The target is Ave, from Flustrina: MDSNQKRKSKLKPLHLWSVDDVLHWLRKHIGEGYYIAYGNTFKEHAITGRTLKRLNESGLIRMGMKNRQHRVDLLAKISVLKIKSDVVELQSVVPTSSSTST

The starting binder is a nanobody, numbered sequentially along its chain: QVKLEESGGGSVQTGGSLRLTCAASGRISDDYVMGWFRQAPGKEREFVSGILWSDGNTGYADSVKGRFTISRDNAKNTVDLQMNSLKPEDTAIYYCAAAPIPGFSGRSSDIAYWGQGTQVTVSS

Here is the predicted structure of the unmutated complex.
Amino acid sequence: MDSNQKRKSKLKPLHLWSVDDVLHWLRKHIGEGYYIAYGNTFKEHAITGRTLKRLNESGLIRMGMKNRQHRVDLLAKISVLKIKSDVVELQSVVPTSSSTST
Amino acid sequence: QVKLEESGGGSVQTGGSLRLTCAASGRISDDYVMGWFRQAPGKEREFVSGILWSDGNTGYADSVKGRFTISRDNAKNTVDLQMNSLKPEDTAIYYCAAAPIPGFSGRSSDIAYWGQGTQVTVSS
């Protein structure tokens, strides 16, 4: 029940994610280690899903993320999230022909 | 290689306090979280608290937030857990743990180094 509700809540388009949605993703889907290291940083910089989609290495450096390997790793994980979000959006716009479309 | 040894466990009444210390032998990478897991009878080991060795940033499980305080002393190579307002549900074996930041999801399976554990018992 709870995991399904969280999954449905986290499957909404990434650009609609609040700061709290991003922090939840960071903690529960990326991990406690990165959450301890950078959770407060993400909160203080008000990183929404829209901001997360636009983050690059320069952005992470400006936020104070000193470790290059962490920046590279986190950007890869953000890219995976973007792809998953795009797939969910495409699935929601392609209904079957036998459904209620007109 | 890193060896971890816990001390400070014991018995206390509800509302009491205990302080656990974990002494590390060997170098701890700046890229590590050090901290504590606990295992209550019949339950899996669960994350309690962690501290980033380099910056001192801390994290806490929701069940202990506001009651437990983690701290580190890089010169002594130790991590302490101050446990206040203890409840019977805090009764567990407490394990010192260390893991690199990448790949630590909060699960016991991600831990690179474990201590042997110290018993904490909170009576009603």
């Amino acid at each position: 029940m709870d995991s399904n509700q969280k999954r449905k809540s986290k499957l909404k388009p990434l650009h609609l994610w609040s700061v709290d949605d991003v922090l939840h993703w960071l903690r529960k889907h990326i991990g406690e280690g990165y959450y301890i290291a950078y959770g407060n940083t993400f909160k203080e910089h008000a990183i929404t899903g829209r901001t997360l989609k636009r983050l690059n290495e320069s952005g992470l450096i400006r936020m104070g993320m000193k470790n290059r390997q962490h920046r590279v790793d986190l950007l890869a994980k953000i890219s995976v999230l973007k792809i998953k979000s795009d797939v969910v959006e495409l699935q929601s716009v392609v209904p079957t022909s036998s459904s209620t479309s007109t | 290689q890193v060896k971890l040894e816990e001390s400070g466990g014991g018995s206390v009444q509800t509302g009491g306090s205990l302080r656990l210390t974990c002494a590390a032998s060997g170098r701890i990478s700046d890229d590590y979280v050090m901290g504590w897991f606990r295992q209550a009878p019949g339950k899996e080991r669960e994350f309690v608290s962690g501290i980033l060795w380099s910056d001192g940033n801390t994290g806490y499980a929701d069940s202990v937030k506001g009651r437990f305080t983690i701290s580190r002393d890089n010169a002594k190579n130790t991590v302490d857990l101050q446990m206040n307002s203890l409840k019977p549900e805090d009764t567990a074996i407490y394990y010192c743990a260390a893991a690199p930041i990448p790949g630590f999801s909060g699960r016991s399976s991600d831990i690179a180094y474990w201590g042997q554990g110290t018993q904490v018992t909170v009576s009603s």

Nothing here comes from the laboratory: the structures and the outcomes are all computed predictions.

The first candidate makes two CDR3 substitutions, Phe104→Gly and Gly106→Met. Phe104 packs against target Glu32 and Gly33 and hydrogen-bonds to them backbone to backbone, while Gly106 grazes Glu32. The predicted verdict is greatly reduced binding. No reliable pose emerges. Removing the ring may loosen the loop, or methionine may crowd it.

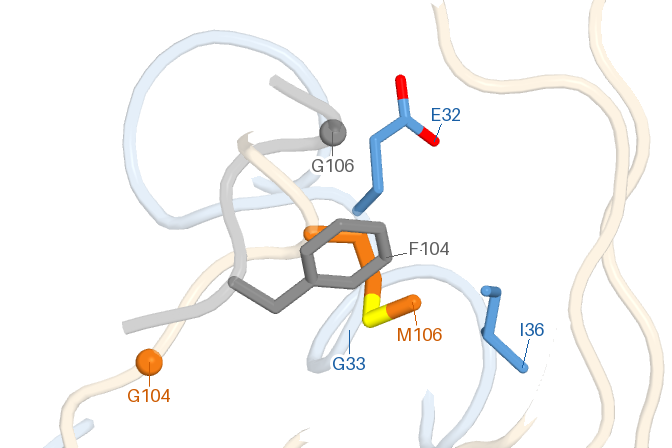
Phe104→Gly and Gly106→Met, with old side chains in gray, new ones in orange and target Glu32, Gly33 and Ile36 in blue. In every panel, a dashed line is a polar contact in that particular model; the text counts only contacts that most of the models share.

Ile101→Val and Ser109→Gly also fall in CDR3. Ile101 rests against target Gly33, Tyr34, Ala37 and His70, and Ser109 has no lasting target contact. All told, this variant is predicted to bind more strongly, and it becomes the parent. Valine keeps the same partners, Gly109 stays clear of the target, and binder Ser105 loses its backbone hydrogen bond to target Glu32. The smaller hydrophobic side chain may fit better, though either substitution could be responsible.

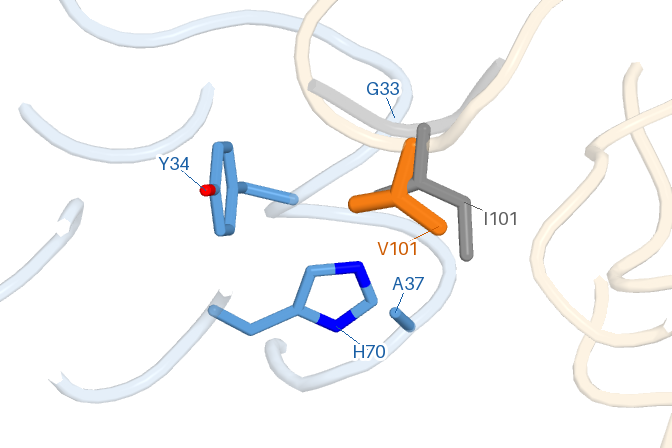
Ile101→Val beside target Gly33, Tyr34, Ala37 and His70.

Met34→Leu in CDR1 and Asp55→Ser in CDR2 replace binder residues that do not steadily touch the target. With both in place, the binder outperforms the parent in the prediction, and both are carried forward. Neither new residue makes a lasting contact, but binder Ser105 regains its bond to target Glu32, and binder Phe104 stops packing on target Gly33 and Ile36. Any benefit is probably indirect, perhaps through loop positioning.

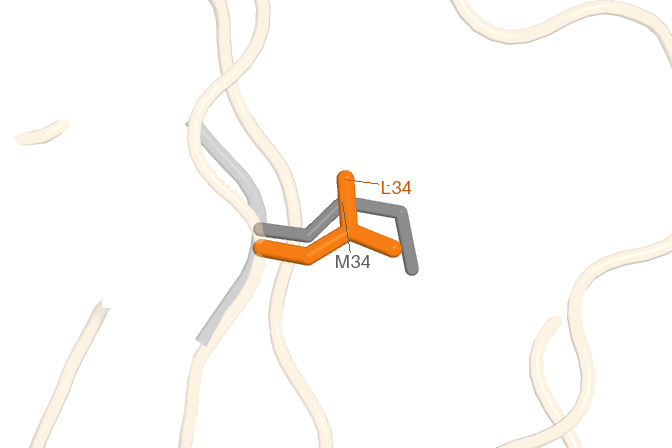
Met34→Leu, with no target residue close enough to draw.

Ile51→Val in CDR2 is paired with Gly106→Asp. The old residues only brush target Ile36 and Glu32, respectively. Carrying these substitutions, the binder forms a far weaker predicted interaction than the parent does. It has no dependable pose. Aspartate could be repelled by Glu32, or the loop may need glycine's flexibility, but an effect of Val51 cannot be excluded.

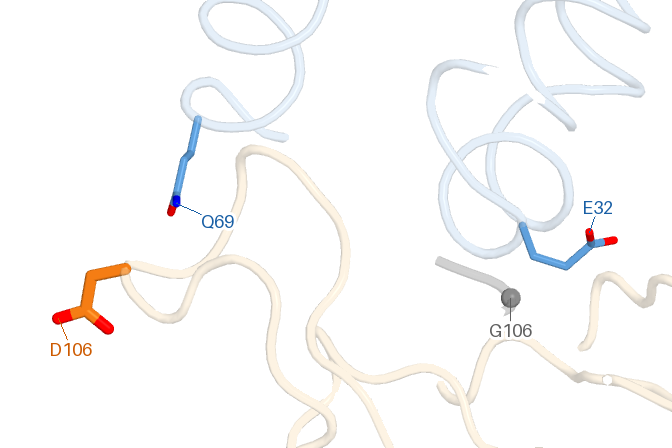
Gly106→Asp laid onto the parent's pose, near target Glu32 and Gln69.

Ser105→Asn alters the residue whose backbone bonds to that of target Glu32. The result is a large loss in predicted binding. Asparagine only skims target Ile30, Gly31 and Glu32. Binder Phe104 gains packing on target Glu32 and Gly33, while binder Asn57 loses its packing on target Ile36. The larger side chain may unseat the loop, since an earlier candidate lost the same backbone bond and still improved.

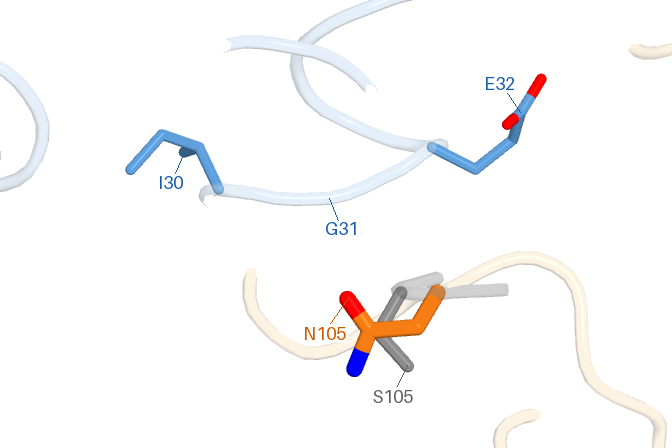
Ser105→Asn beside target Ile30, Gly31 and Glu32.

Asp31→Val in CDR1 comes with Gly50→Ser in CDR2. In the parent, Asp31 lightly touches target Asn67 and His70, and Gly50 grazes target Ile36. The computed verdict is sharply reduced binding. No convincing pose is found. Losing a polar group beside polar partners could matter, as could adding a side chain near Ile36.

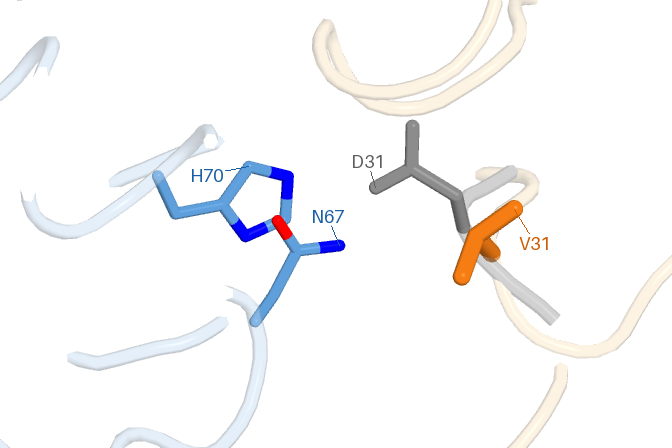
Asp31→Val laid onto the parent's pose, near target Asn67 and His70.

Gly50→Thr changes that same neighbor of target Ile36 on its own. Overall, the variant is expected to bind far more weakly. Again the complex has no reliable pose. Together with the serine result, this suggests little room for a side chain at position 50.

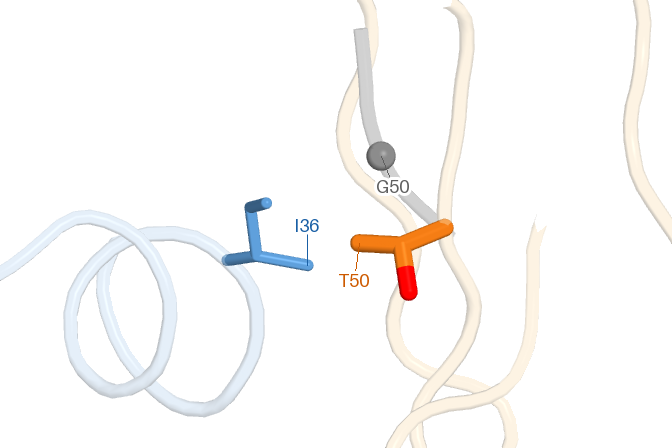
Gly50→Thr beside target Ile36.

Gly59→Trp replaces another CDR2 glycine that brushes target Ile36. With tryptophan in place, the modelled binding falls far short of the parent's. No trustworthy pose results, plausibly because the bulky ring fills space that the target's helix needs.

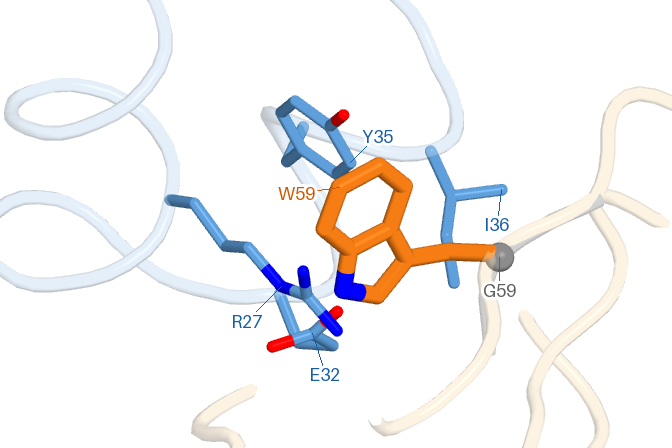
Gly59→Trp laid onto the parent's pose, near target Arg27, Glu32, Tyr35 and Ile36.

The next candidate combines Thr58→Val in CDR2 with Phe104→Met. Thr58 just reaches target Ile36, and Phe104 bonds through its backbone to target Gly33. The predicted interaction is much weaker than the parent's. The binder adopts a different pose, with Val58 grazing target Val93 and Met104 making no steady contact. The phenyl ring may help shape CDR3 in a way that flexible methionine cannot, although Val58 may also contribute.

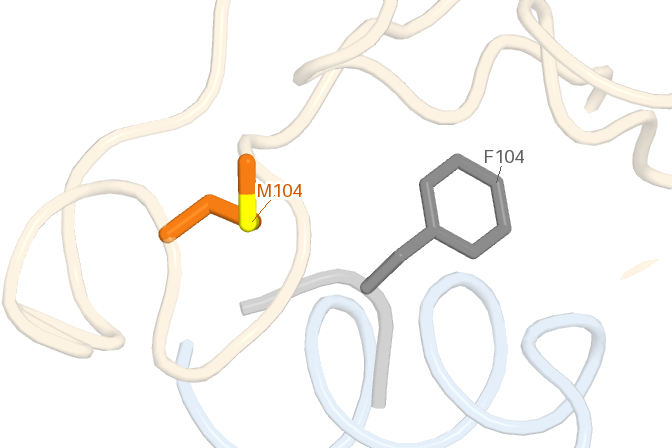
Phe104→Met, with the old binder laid onto the new pose and no target residue close enough to draw.

Val101→Phe and Ser105→Asp follow. Valine packs against target Gly33, Tyr34, Ala37 and His70, and serine makes the backbone bond to target Glu32. The pair brings a large drop in computed binding. Phenylalanine keeps valine's partners and adds target Tyr38, but aspartate loses the bond and only skirts target Gly31 and Glu32. Given the asparagine result, position 105 is a likely cause, possibly aggravated by charge repulsion. The ring at 101 is not tested alone.

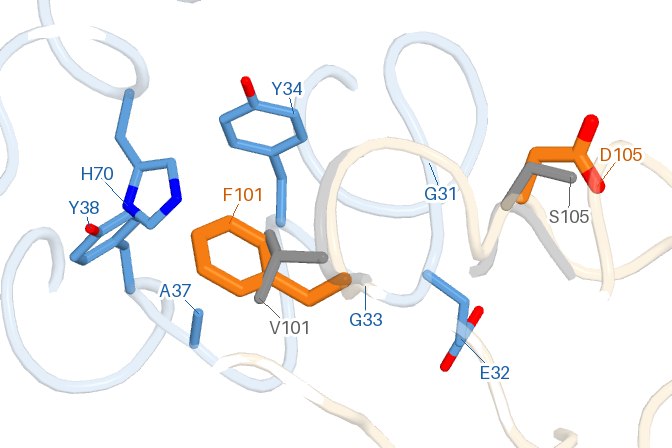
Val101→Phe and Ser105→Asp among target Gly31, Glu32, Gly33, Tyr34, Ala37, Tyr38 and His70.

Thr58→Glu is combined with Phe104→Met, replacing the residues that graze target Ile36 and bond to target Gly33, respectively. The predicted verdict is heavily reduced binding. This time no credible pose appears. Methionine is common to both pairings and so is the natural suspect, but both also remove Thr58.

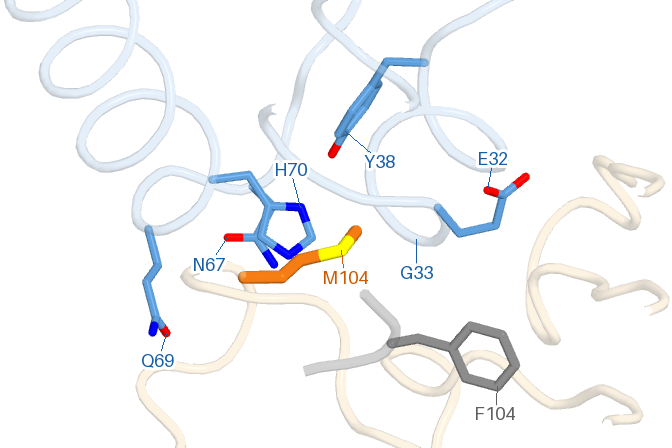
Phe104→Met laid onto the parent's pose, near target Glu32, Gly33, Tyr38, Asn67, Gln69 and His70.

Gly103→Ser changes a CDR3 residue with no persistent target contact. On balance, the variant is predicted to bind more strongly, and it becomes the parent. Serine makes no steady contact either, so the contacts do not explain the gain. It may restrain the loop between binder Pro102 and Phe104, which both engage the target.

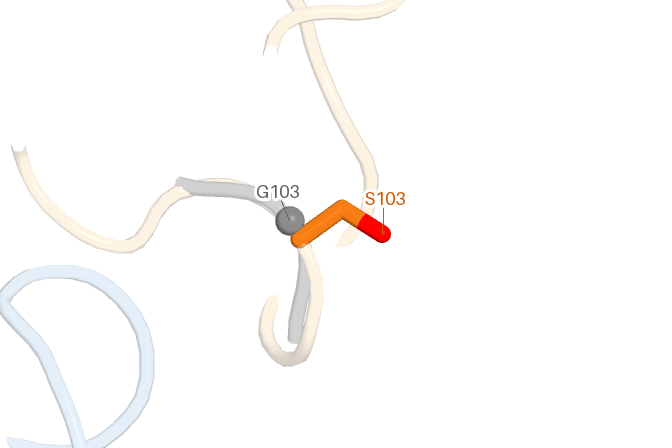
Gly103→Ser, with no target residue close enough to draw.

Leu52→Phe in CDR2 accompanies Phe104→Tyr. Leucine lies against target Ala37, and Phe104 has its backbone bond to target Gly33. With these substitutions, the binder underperforms the parent in predicted binding. Phe52 touches target Ala37 and Tyr38, while Tyr104 keeps the bond and packs on target Gly33 and Ile36. Binder Val33 gains packing on Ile36 as binder Asn57 loses it. The larger side chains may disturb the fit around Ile36 despite their added contacts.

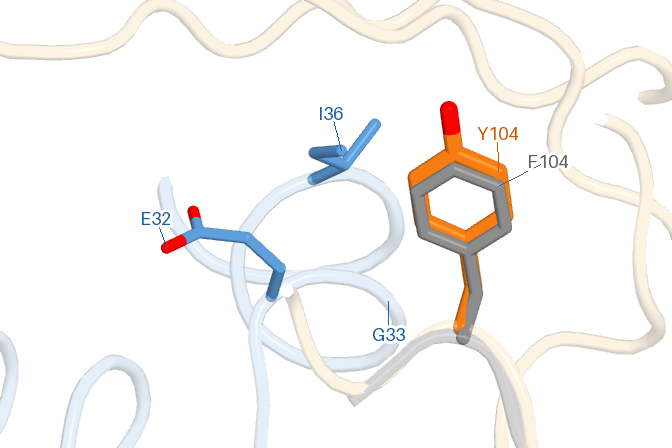
Phe104→Tyr beside target Glu32, Gly33 and Ile36.

Gly59→Phe returns to the glycine that skims target Ile36. Carrying it, the binder forms a much weaker modelled interaction than the parent does. The ring packs against target Arg27, Glu32, Tyr35 and Ile36, and the backbone of binder Gly106 gains a hydrogen bond to Glu32. However, binder Asn57, Tyr60 and Ser105 lose their hydrogen bonds to target Ala37, Arg27 and Glu32, respectively. The ring seems to act as a wedge, consistent with the tryptophan result.

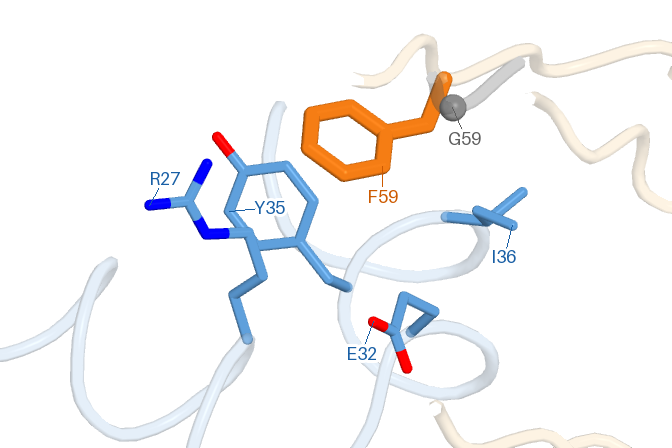
Gly59→Phe among target Arg27, Glu32, Tyr35 and Ile36.

Phe104→Tyr is now made alone, at the residue whose backbone bonds to target Gly33. The outcome is a large loss of predicted binding. The pose shifts, leaving tyrosine without steady contact. Binder Asn57 no longer packs on target Ile36, and binder Ser105 loses its bond to target Glu32. The added hydroxyl appears poorly tolerated, and the milder loss alongside Phe52 hints that its cost depends on its surroundings.

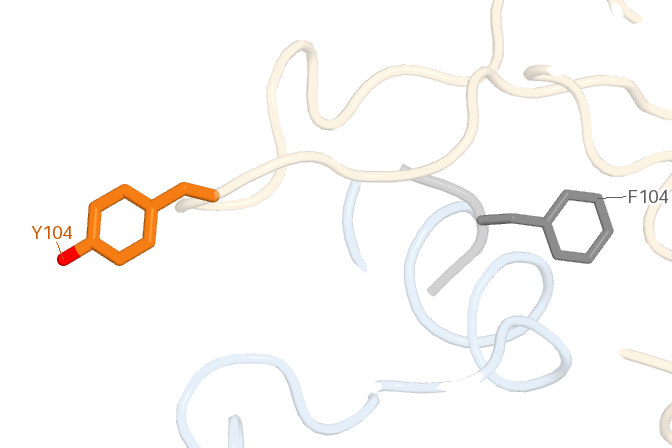
Phe104→Tyr, with the old binder laid onto the new pose and no target residue close enough to draw.

Gly59→Glu and Gly106→Tyr replace glycines that lightly touch target Ile36 and Glu32, respectively. The computed verdict is greatly reduced binding. Glu59 packs on target Tyr35 and Ile36, Tyr106 packs on target Glu32 and Ile36, and binder Val33 and Phe104 also settle against Ile36. In exchange, binder Phe47 and Asn57 lose their packing on Glu32 and Ile36, and binder Tyr60 loses its hydrogen bond to target Arg27. Added bulk probably displaces the established contacts.

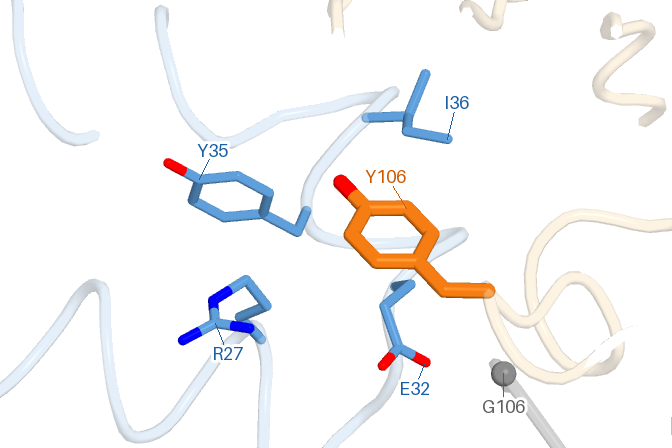
Gly106→Tyr near target Arg27, Glu32, Tyr35 and Ile36.

The best design carries Met34→Leu, Asp55→Ser, Ile101→Val, Gly103→Ser and Ser109→Gly. It has a confidently modelled interface and is predicted to bind far better than the starting binder.

Its sequence is: QVKLEESGGGSVQTGGSLRLTCAASGRISDDYVLGWFRQAPGKEREFVSGILWSSGNTGYADSVKGRFTISRDNAKNTVDLQMNSLKPEDTAIYYCAAAPVPSFSGRSGDIAYWGQGTQVTVSS

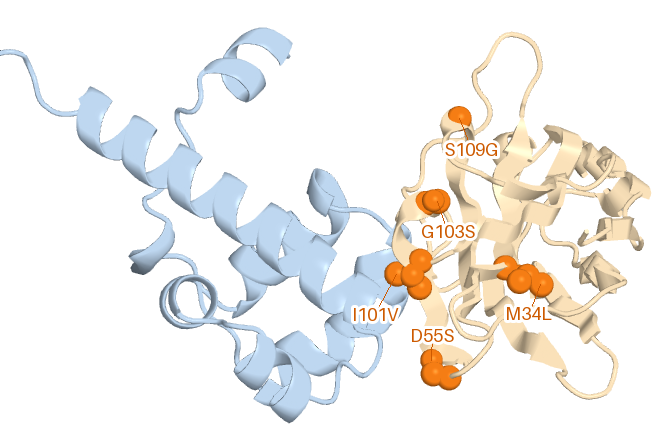
The final complex, with the target in pale blue, the binder in pale orange and the substituted side chains as orange spheres.

The predictions favor a close fit against the target's helical surface, with CDR3 placing compact, nonpolar Val101 and Pro102 against target Tyr34 and His70. They favor phenylalanine at binder position 104 and a small serine at 105, whose backbones bond to target Gly33 and Glu32. In CDR2, Leu52 supplies hydrophobic packing on target Ala37, and polar Asn57 bonds to the backbone of target Ile36 and Ala37. In the framework, Phe47 packs on target Glu32, while target Arg27 forms a hydrogen bond with the Tyr60 backbone and a salt bridge with acidic Asp62. The framework contacts, Asn57 and Pro102 are retained throughout, so alternatives there are untested.

The predictions disfavor side chains at binder Gly50 and Gly59, and probably at Gly106, although that position is only changed in pairs. They also argue against replacing Phe104 or enlarging Ser105. Extra packing from bulky residues repeatedly accompanies weaker predicted binding, whereas the gains come from modest substitutions, mostly at positions that do not touch the target.